# Mutating a minibinder against tetratricopeptide repeat protein 9A

The target is tetratricopeptide repeat protein 9A: MSLDQTGLVKQPQHNEPAEVVKRALDFKTQGSQCYKDKKYREAIGKYHRALLEMKGLCRVLGDPDVSTRSSSSEQPTISKSTLTDEQKGAMENAELECYNSLAACLLQMELVNYERVKEYCLKVLRKEGENFKALYRSGVAYYHLGDFHKALHYLKESHKQQPSDTNVIRYIQLTEMKIRRNAQKELKEAP

The starting minibinder is: VSFDELLAAYREFEAERARRGLSNSSADFDEFFAFFESRSGGRIRPKTDNERLDFLDSYLDSV

Backbone model:
């Protein structure tokens, strides 16, 4: 029975886990639209906003991976029974997409913070080690940071994923040239 | 500033824009951080994009 006359609050659900997931996905979609419109700073803001919603949910629920072995035993009633496997999967995918998209946005800036690009890409690779975009962008970031051996490693891994990608091939060539020039430079400066 | 305080600031910012008929899809770094600086009495004033991202990333990386 609805008790509208009593002034009873009927929707304390603005913080319900399902609503948080929906808001996070909506912010991610808004970020993607900003990216398509070439509004990269706005896109960055939206992707971070999505990640903050997801982080807030994880802090409240504890681990979003609700692998509760206590399914046959009494479990605390406050927690993780409120996310379906589909919602957990959607949130995990959205997190990776947000970090990948943040890295893409940073690379479009006039001045690129390659250390931050690297950190976002590594967050993706910790969960999805064969992600082409994260492998490629890690390689690009390490190249511009001057770590050419790590750059070559990630670029060759991305090359395995898409062997004909010309951007990857070009960065491998650039990286190998830098390694060769550094080796030649050290021979001239050797004691 | 706690994680919950940051989220509350974002939600207050977004609610105020919605009340004024402003699109939340058009909000960006400059507008939120101007709002947040005012709300924090000027104590938290990241000025560059890198400072702002360092600020936000610290909340994403916290336990």
């Amino acid at each position: 029975m609805s008790l509208d006359q009593t002034g009873l609050v009927k929707q304390p659900q603005h913080n319900e886990p399902a609503e948080v997931v929906k808001r996070a996905l909506d912010f991610k979609t808004q970020g993607s639209q900003c990216y398509k419109d070439k509004k990269y700073r706005e896109a960055i803001g939206k992707y971070h906003r999505a990640l903050l919603e997801m982080k807030g949910l994880c802090r409240v629920l504890g681990d979003p991976d609700v692998s509760t072995r206590s399914s046959s035993s009494e479990q605390p009633t406050i927690s993780k029974s409120t996310l379906t496997d589909e919602q957990k999967g959607a949130m995990e995918n959205a997190e990776l997409e947000c970090y990948n998209s943040l890295a893409a946005c940073l690379l479009q800036m006039e001045l690129v913070n390659y250390e931050r690009v690297k950190e976002y890409c590594l967050k993706v690779l910790r969960k999805e080690g064969e992600n082409f975009k994260a492998l490629y962008r890690s390689g690009v970031a390490y190249y511009h940071l001057g770590d050419f051996h790590k750059a070559l490693h990630y670029l060759k891994e991305s090359h395995k994923q898409q062997p004909s990608d010309t951007n990857v091939i070009r960065y491998i060539q650039l990286t190998e040239m830098k390694i060769r020039r550094n080796a030649q430079k050290e021979l001239k400066e050797a004691p | 500033v706690s994680f919950d305080e940051l989220l509350a600031a974002y939600r207050e910012f977004e609610a105020e824009r919605a009340r004024r008929g402003l699109s939340n899809s058009s909000a960006d770094f400059d507008e939120f951080f101007a709002f947040f600086e005012s709300r924090s009495g000027g104590r938290i004033r990241p000025k560059t994009d890198n400072e702002r991202l360092d600020f936000l990333d610290s909340y994403l990386d916290s336990v």

All structures and binding outcomes here come from prediction, and none has been measured.

## F3M + F29W + D49Y + Y59F

The binder's Phe3 rests on target Leu52, Lys55, Gly56 and Arg59, Phe29 covers target Ile44 and Gly45, Asp49 pairs with target Arg41, and Tyr59 only grazes the surface. What happens when all four change?

The variant is predicted to impair binding severely. Met3 loses target Gly56, Trp29 shifts toward target His48 and Arg49, and Phe59 makes no lasting contact. Both Tyr49 and the unchanged Asp30 lack a salt bridge to target Arg41, which may explain part of the cost.

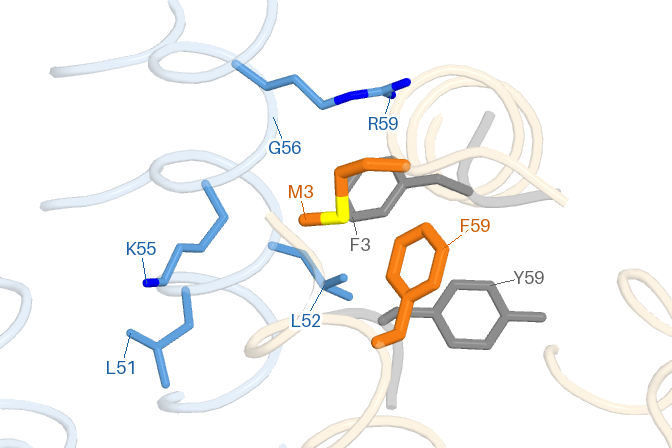
F3M and Y59F near target Leu52, Lys55 and Arg59, with old side chains gray, new ones orange and target residues blue. Each close-up shows one of several predicted models, with close polar atoms joined by dashes; the discussion ignores those that don't recur across predictions.

## L6P + E14A + S25T + S62A

On the binder, Leu6 touches target Leu52, Glu14 lies against target Phe27 and pairs with Arg49, Ser25 brushes target Lys46, and Ser62 has a backbone hydrogen bond to target Lys55. How do these mutations fare?

They are expected to reduce affinity sharply. Thr25 gains a backbone hydrogen bond to target Lys46, but both alanines lose contact and Phe3 lets go of much of its patch. Proline probably distorts the first helix, while Ala14 gives up a salt bridge.

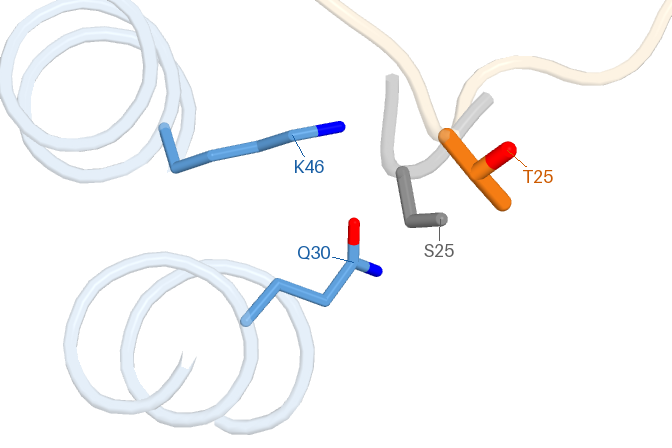
S25T beside target Gln30 and Lys46.

## A18E + D28T + L53Y + L60I

The binder's Ala18 has no steady partner, and Asp28 sits by the similarly charged target Glu42. Leu53 touches target Arg116, and Leu60 meets target Leu51, Leu52 and Lys55. What does this set do?

It is predicted to improve binding, and all four mutations enter the working design. Tyr53 spans target Ile44, His48, Leu106 and Arg116, while Ile60 packs against the same residues that leucine reached. Thr28 removes a charge repulsion, and Glu18 stays out of contact. Broader packing and less repulsion are plausible causes, though their shares cannot be separated.

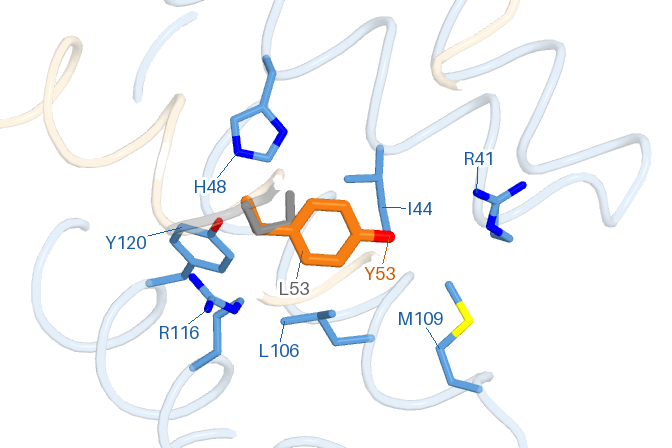
L53Y among target Ile44, His48, Leu106 and Arg116.

## R11L + E14R + D30Q + D61K

Binder residues Arg11, Glu14, Asp30 and Asp61 form salt bridges with target Glu53, Arg49, Arg41 and Lys123, respectively, though Arg11 also lies near target Arg23 and Arg49. What follows from changing these charges?

Affinity is expected to fall steeply, and no reliable binding pose emerges. Arg14 and Lys61 would put positive charge opposite positive charge, a likely source of repulsion.

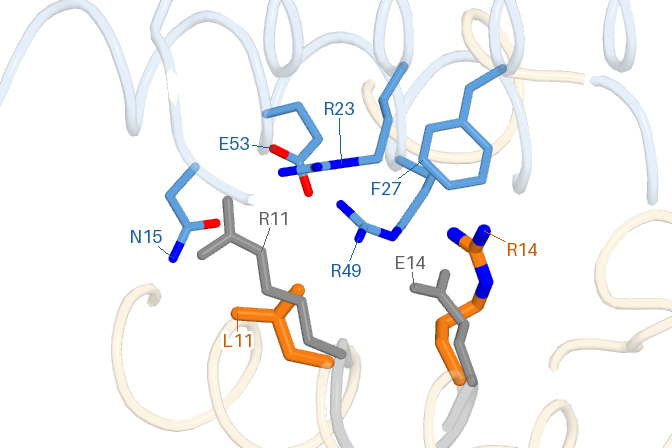
R11L and E14R, overlaid on the earlier pose, near target Arg23, Phe27, Arg49 and Glu53.

## Y10K + L56N + I60V + D61N

The binder's Tyr10 lies on target Arg49 and Leu52, Leu56 on target His48, and Ile60 on target Leu51, Leu52 and Lys55. Asp61 pairs with target Lys123. What is the effect of replacing them?

Binding is predicted to be greatly impaired, and the binder docks differently. Val60 now meets target Phe132 and Tyr136, Lys10 touches target Leu61, Asn61 bonds to target Tyr35 through the backbone, and Asn56 has no partner. Losing so much hydrophobic surface probably undermines the original pose.

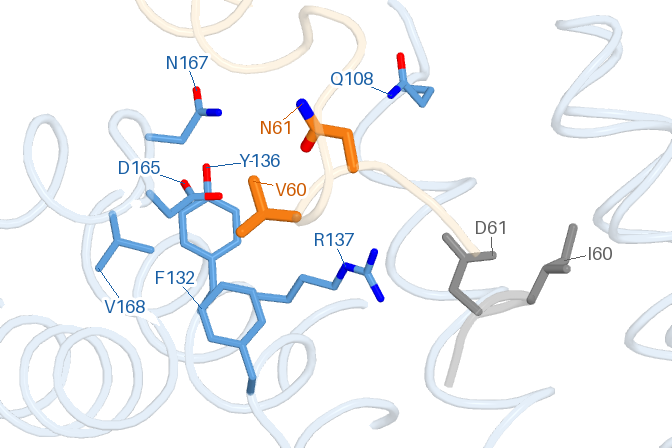
I60V and D61N, with the old binder overlaid on the new pose, near target Phe132, Tyr136 and Arg137.

## N24D + S25L + N50Y + L56H

In the binder's loop, Asn24 has a backbone hydrogen bond to target Lys46, which Ser25 skims. Asn50 hydrogen-bonds to target Asn113 and Arg116, and Leu56 leans on target His48. Where do these mutations lead?

They are expected to reduce affinity greatly, leaving the binder's placement uncertain. Tyrosine may be too large for the hydrogen bonds at position 50, but there are no dependable contacts to confirm this.

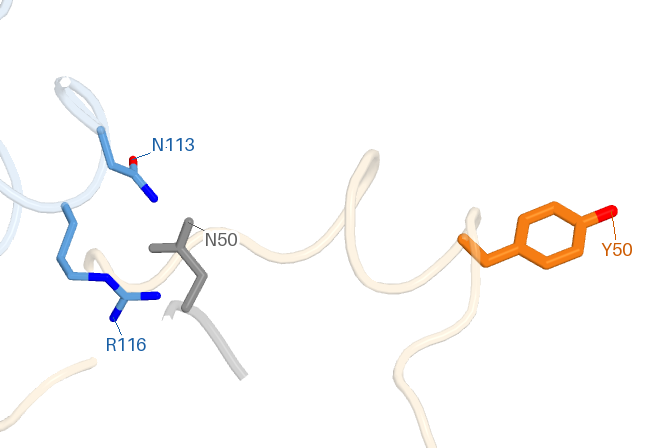
N50Y, overlaid on the earlier pose, beside target Asn113 and Arg116.

## F3Y + R52G + Y53M + D61N

Binder Phe3 and Tyr53 occupy the target's Leu52 and Ile44 patches, respectively. Binder Arg52 sits near target Arg41, and Asp61 pairs with target Lys123. How does this variant compare?

It is predicted to impair binding. Tyr3 and Met53 retain the old packing partners, and Tyr3 adds hydrogen bonds to the target backbone. However, Asn61 trades a salt bridge for a hydrogen bond, and Gly52, though it removes a repulsion, may loosen the binder's third helix.

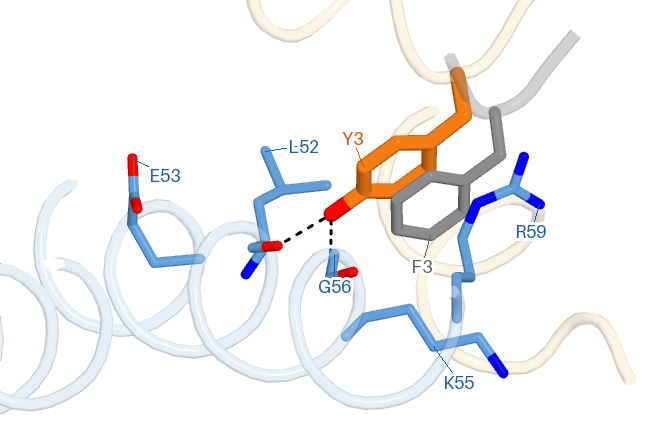
F3Y against target Leu52, Lys55, Gly56 and Arg59.

## R11E + D30S + R52K + D54P

The binder's Arg11 pairs with target Glu53 while lying near target Arg23 and Arg49. Asp30 and Arg52 both face target Arg41, and Asp54 pairs with target Arg116. What comes of these swaps?

The variant is expected to reduce affinity drastically and has no trustworthy pose. Glu11 might suit the nearby arginines, but the original salt bridges cannot survive, and Pro54 probably disrupts its helix.

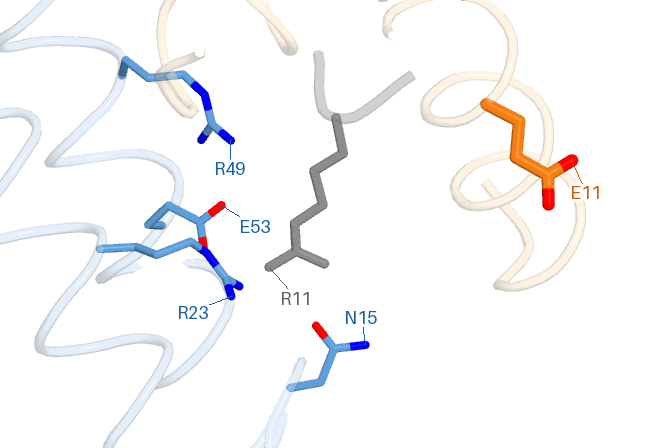
R11E, overlaid on the earlier pose, among target Arg23, Arg49 and Glu53.

## D49N + N50I

Binder Asp49 forms a salt bridge with target Arg41, and Asn50 hydrogen-bonds to target Asn113 and Arg116. What happens with an amide and a hydrophobic side chain in their places?

The pair is predicted to impair binding. Asn49 merely rests against target Arg41, Ile50 has no stable contact, and Tyr53 slips off target Arg116. This polar patch appears to favor charged and hydrogen-bonding partners.

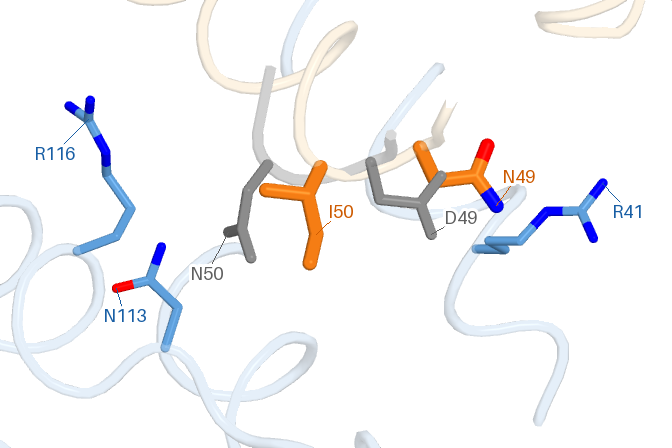
D49N and N50I near target Arg41, Asn113 and Arg116.

## L6F + F29I + D30N + D54E

In the working design, Leu6 grazes target Leu52 and Phe29 covers target Gly45, while Asp30 and Asp54 pair with target Arg41 and Arg116. How are these substitutions received?

A large reduction in affinity is expected. Phe6 packs against target Leu52 and Ile29 keeps target Gly45, but Asn30 and Glu54 both lose their salt bridges. Since Glu54 is still acidic, side-chain length may matter as well as charge.

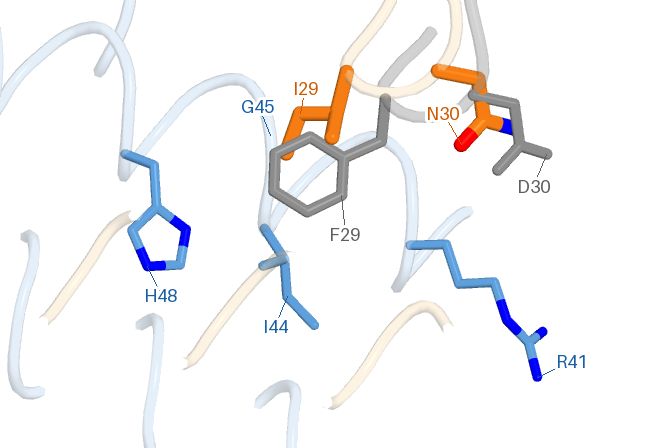
F29I and D30N near target Arg41, Ile44 and Gly45.

## L6R + D30E + R52W + D54S

Binder Leu6 lightly touches target Leu52, Asp30 and Arg52 flank target Arg41, and Asp54 pairs with target Arg116. What does this combination bring?

It is predicted to impair binding badly. The pose shifts, Phe3 loses much of its packing, and Arg6, Glu30 and Trp52 find no steady partners. Ser54 manages only a hydrogen bond to target Arg116. Here too, lost salt bridges are a likely cost, and glutamate does not reproduce aspartate's contact.

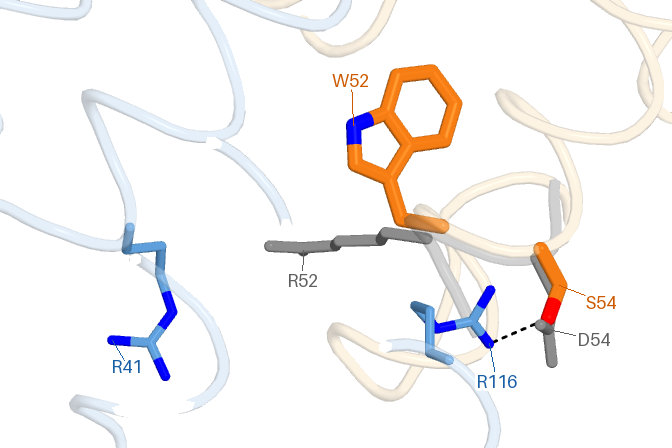
R52W and D54S near target Arg41 and Arg116.

## F3W + E14A + R52K + I60A

The binder's Phe3 and Ile60 share target Leu52 and Lys55, Glu14 pairs with target Arg49, and binder Arg52 neighbors target Arg41. What is the result of mutating them together?

Affinity is expected to drop substantially. In a shifted pose, Trp3 misses target Gly56, Ala60 scarcely reaches target Lys55, Ala14 loses contact, and Lys52 retains the repulsion. Arg11 also parts from target Glu53. The alanines probably remove too much packing and charge pairing.

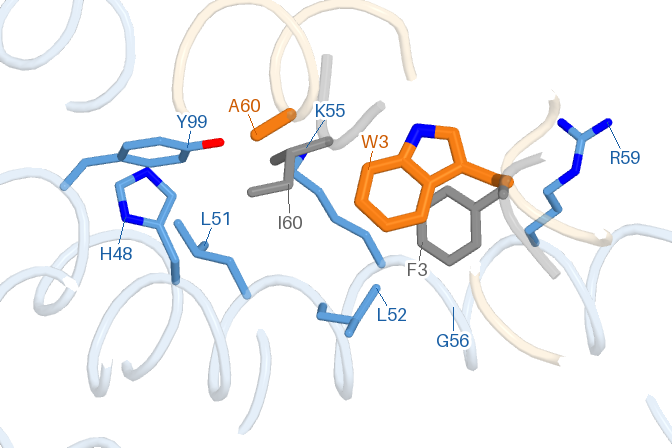
F3W and I60A around target Leu51, Leu52, Lys55 and Arg59.

## L7I + E14V

Binder Leu7 sits on target Leu52, while Glu14 contacts target Phe27 and pairs with Arg49. How do two beta-branched residues perform here?

They are predicted to impair binding strongly. Ile7 keeps target Leu52 and adds Gly56, but Val14 cannot form a salt bridge. Phe3 also loses target Leu52, and Arg11 loses target Glu53, suggesting that the first helix sits less well.

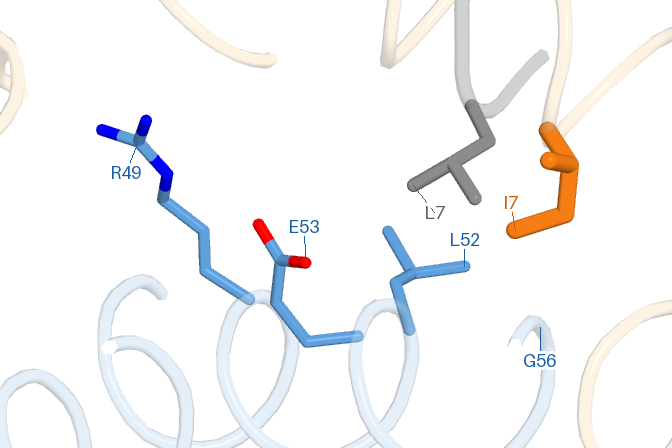
L7I near target Leu52, Glu53 and Gly56.

## F3K + N24D + D30Y + I60F

Binder Phe3 and Ile60 pack around target Leu52 and Lys55, Asn24 bonds through the backbone to target Lys46, and Asp30 pairs with target Arg41. What do these replacements do?

They are expected to reduce affinity heavily, with no convincing pose. Lys3 would face target Lys55 and Arg59, Tyr30 lacks the charge for a salt bridge, and Phe60 may crowd its site. Any of these could contribute.

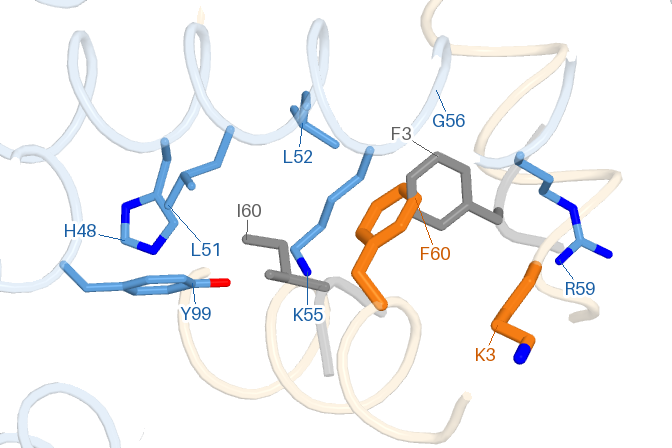
F3K and I60F, with target Leu51, Leu52, Lys55 and Arg59 drawn.

## E14N + D49S

The binder's Glu14 and Asp49 form salt bridges with target Arg49 and Arg41. How do neutral polar residues compare?

This variant is predicted to impair binding by a wide margin. Asn14 and Ser49 hydrogen-bond to the same arginines, but Leu7 leaves target Leu52 and Tyr10 no longer packs on target Arg49. Neutral hydrogen bonds seem a poor substitute for these charge pairs.

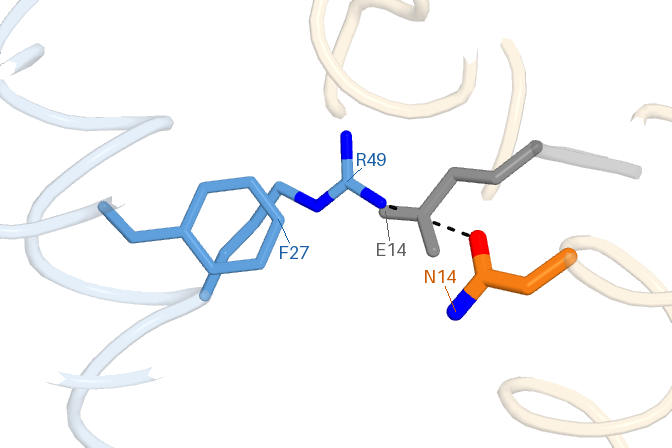
E14N beside target Phe27 and Arg49.

## Y10P + F29Q

Binder Tyr10 lies across target Arg49 and Leu52, and Phe29 covers target Gly45. What happens when both rings go?

The change is expected to reduce affinity. Pro10 retains only target Arg49, and Phe3 also loses target Leu52. Gln29 hydrogen-bonds to target Arg41 and Glu42, which apparently does not offset the lost packing and possible strain from proline.

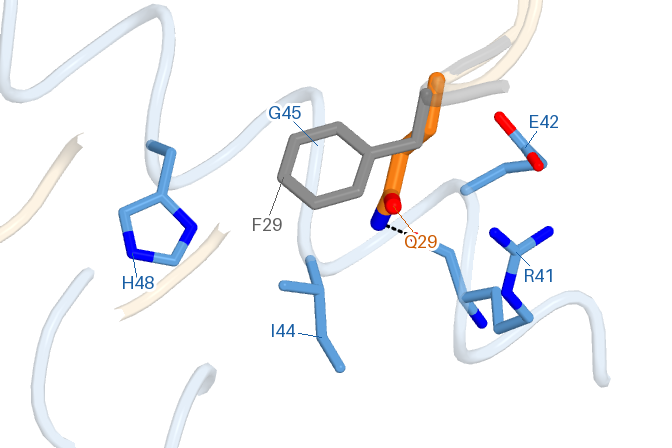
F29Q near target Arg41, Glu42 and Gly45.

## F29M + S40T

The binder's Phe29 covers target Gly45, whereas Ser40 has no regular contact with the target. What is the effect of these two mutations?

Together they are expected to enhance affinity, and both join the working design. Met29 packs against target His48, and Thr40 remains out of contact. A flexible hydrophobic chain may fit better here, though an indirect effect of Thr40 cannot be excluded.

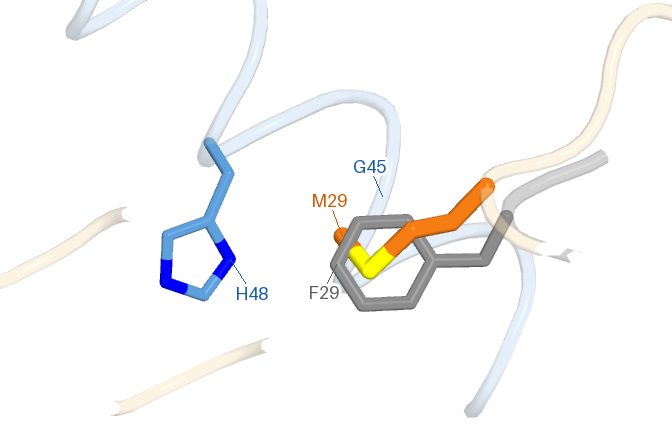
F29M beside target Gly45 and His48.

## What the target asks of a binder

The best design carries A18E + D28T + F29M + S40T + L53Y + L60I. It has a confidently modelled interface and is predicted to bind far better than the starting design.

Its sequence is: VSFDELLAAYREFEAERERRGLSNSSATMDEFFAFFESRTGGRIRPKTDNERYDFLDSYIDSV

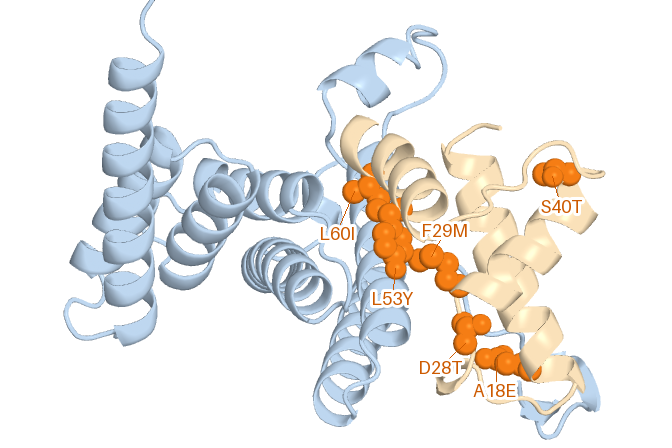
The final complex, with the target pale blue, the binder pale orange and side chains that differ from the start as orange spheres.

The predictions favor a hydrophobic center. Binder Phe3, Leu7, Tyr10 and Ile60 surround target Leu52, while Met29, Tyr53 and Leu56 gather on target His48. A broad aromatic side chain appears to suit position 53, a flexible nonpolar one position 29, and a medium-sized aliphatic one position 60.

Around this center, they favor acids facing the target's positive charges: Glu14 for Arg49, Asp30 and Asp49 for Arg41, Asp54 and Asp57 for Arg116, Asp4 for Arg59, and Asp61 for Lys123. Binder Arg11 pairs with target Glu53, Asn50 supplies hydrogen bonds to target Asn113 and Arg116, and a neutral residue at position 28 avoids repelling target Glu42.

The predictions argue against neutralizing or reversing those acids, lengthening Asp30 or Asp54, stripping the packing around target Leu52, and putting proline or glycine in the helices. Because the mutations come in groups, these preferences are inferences about individual positions.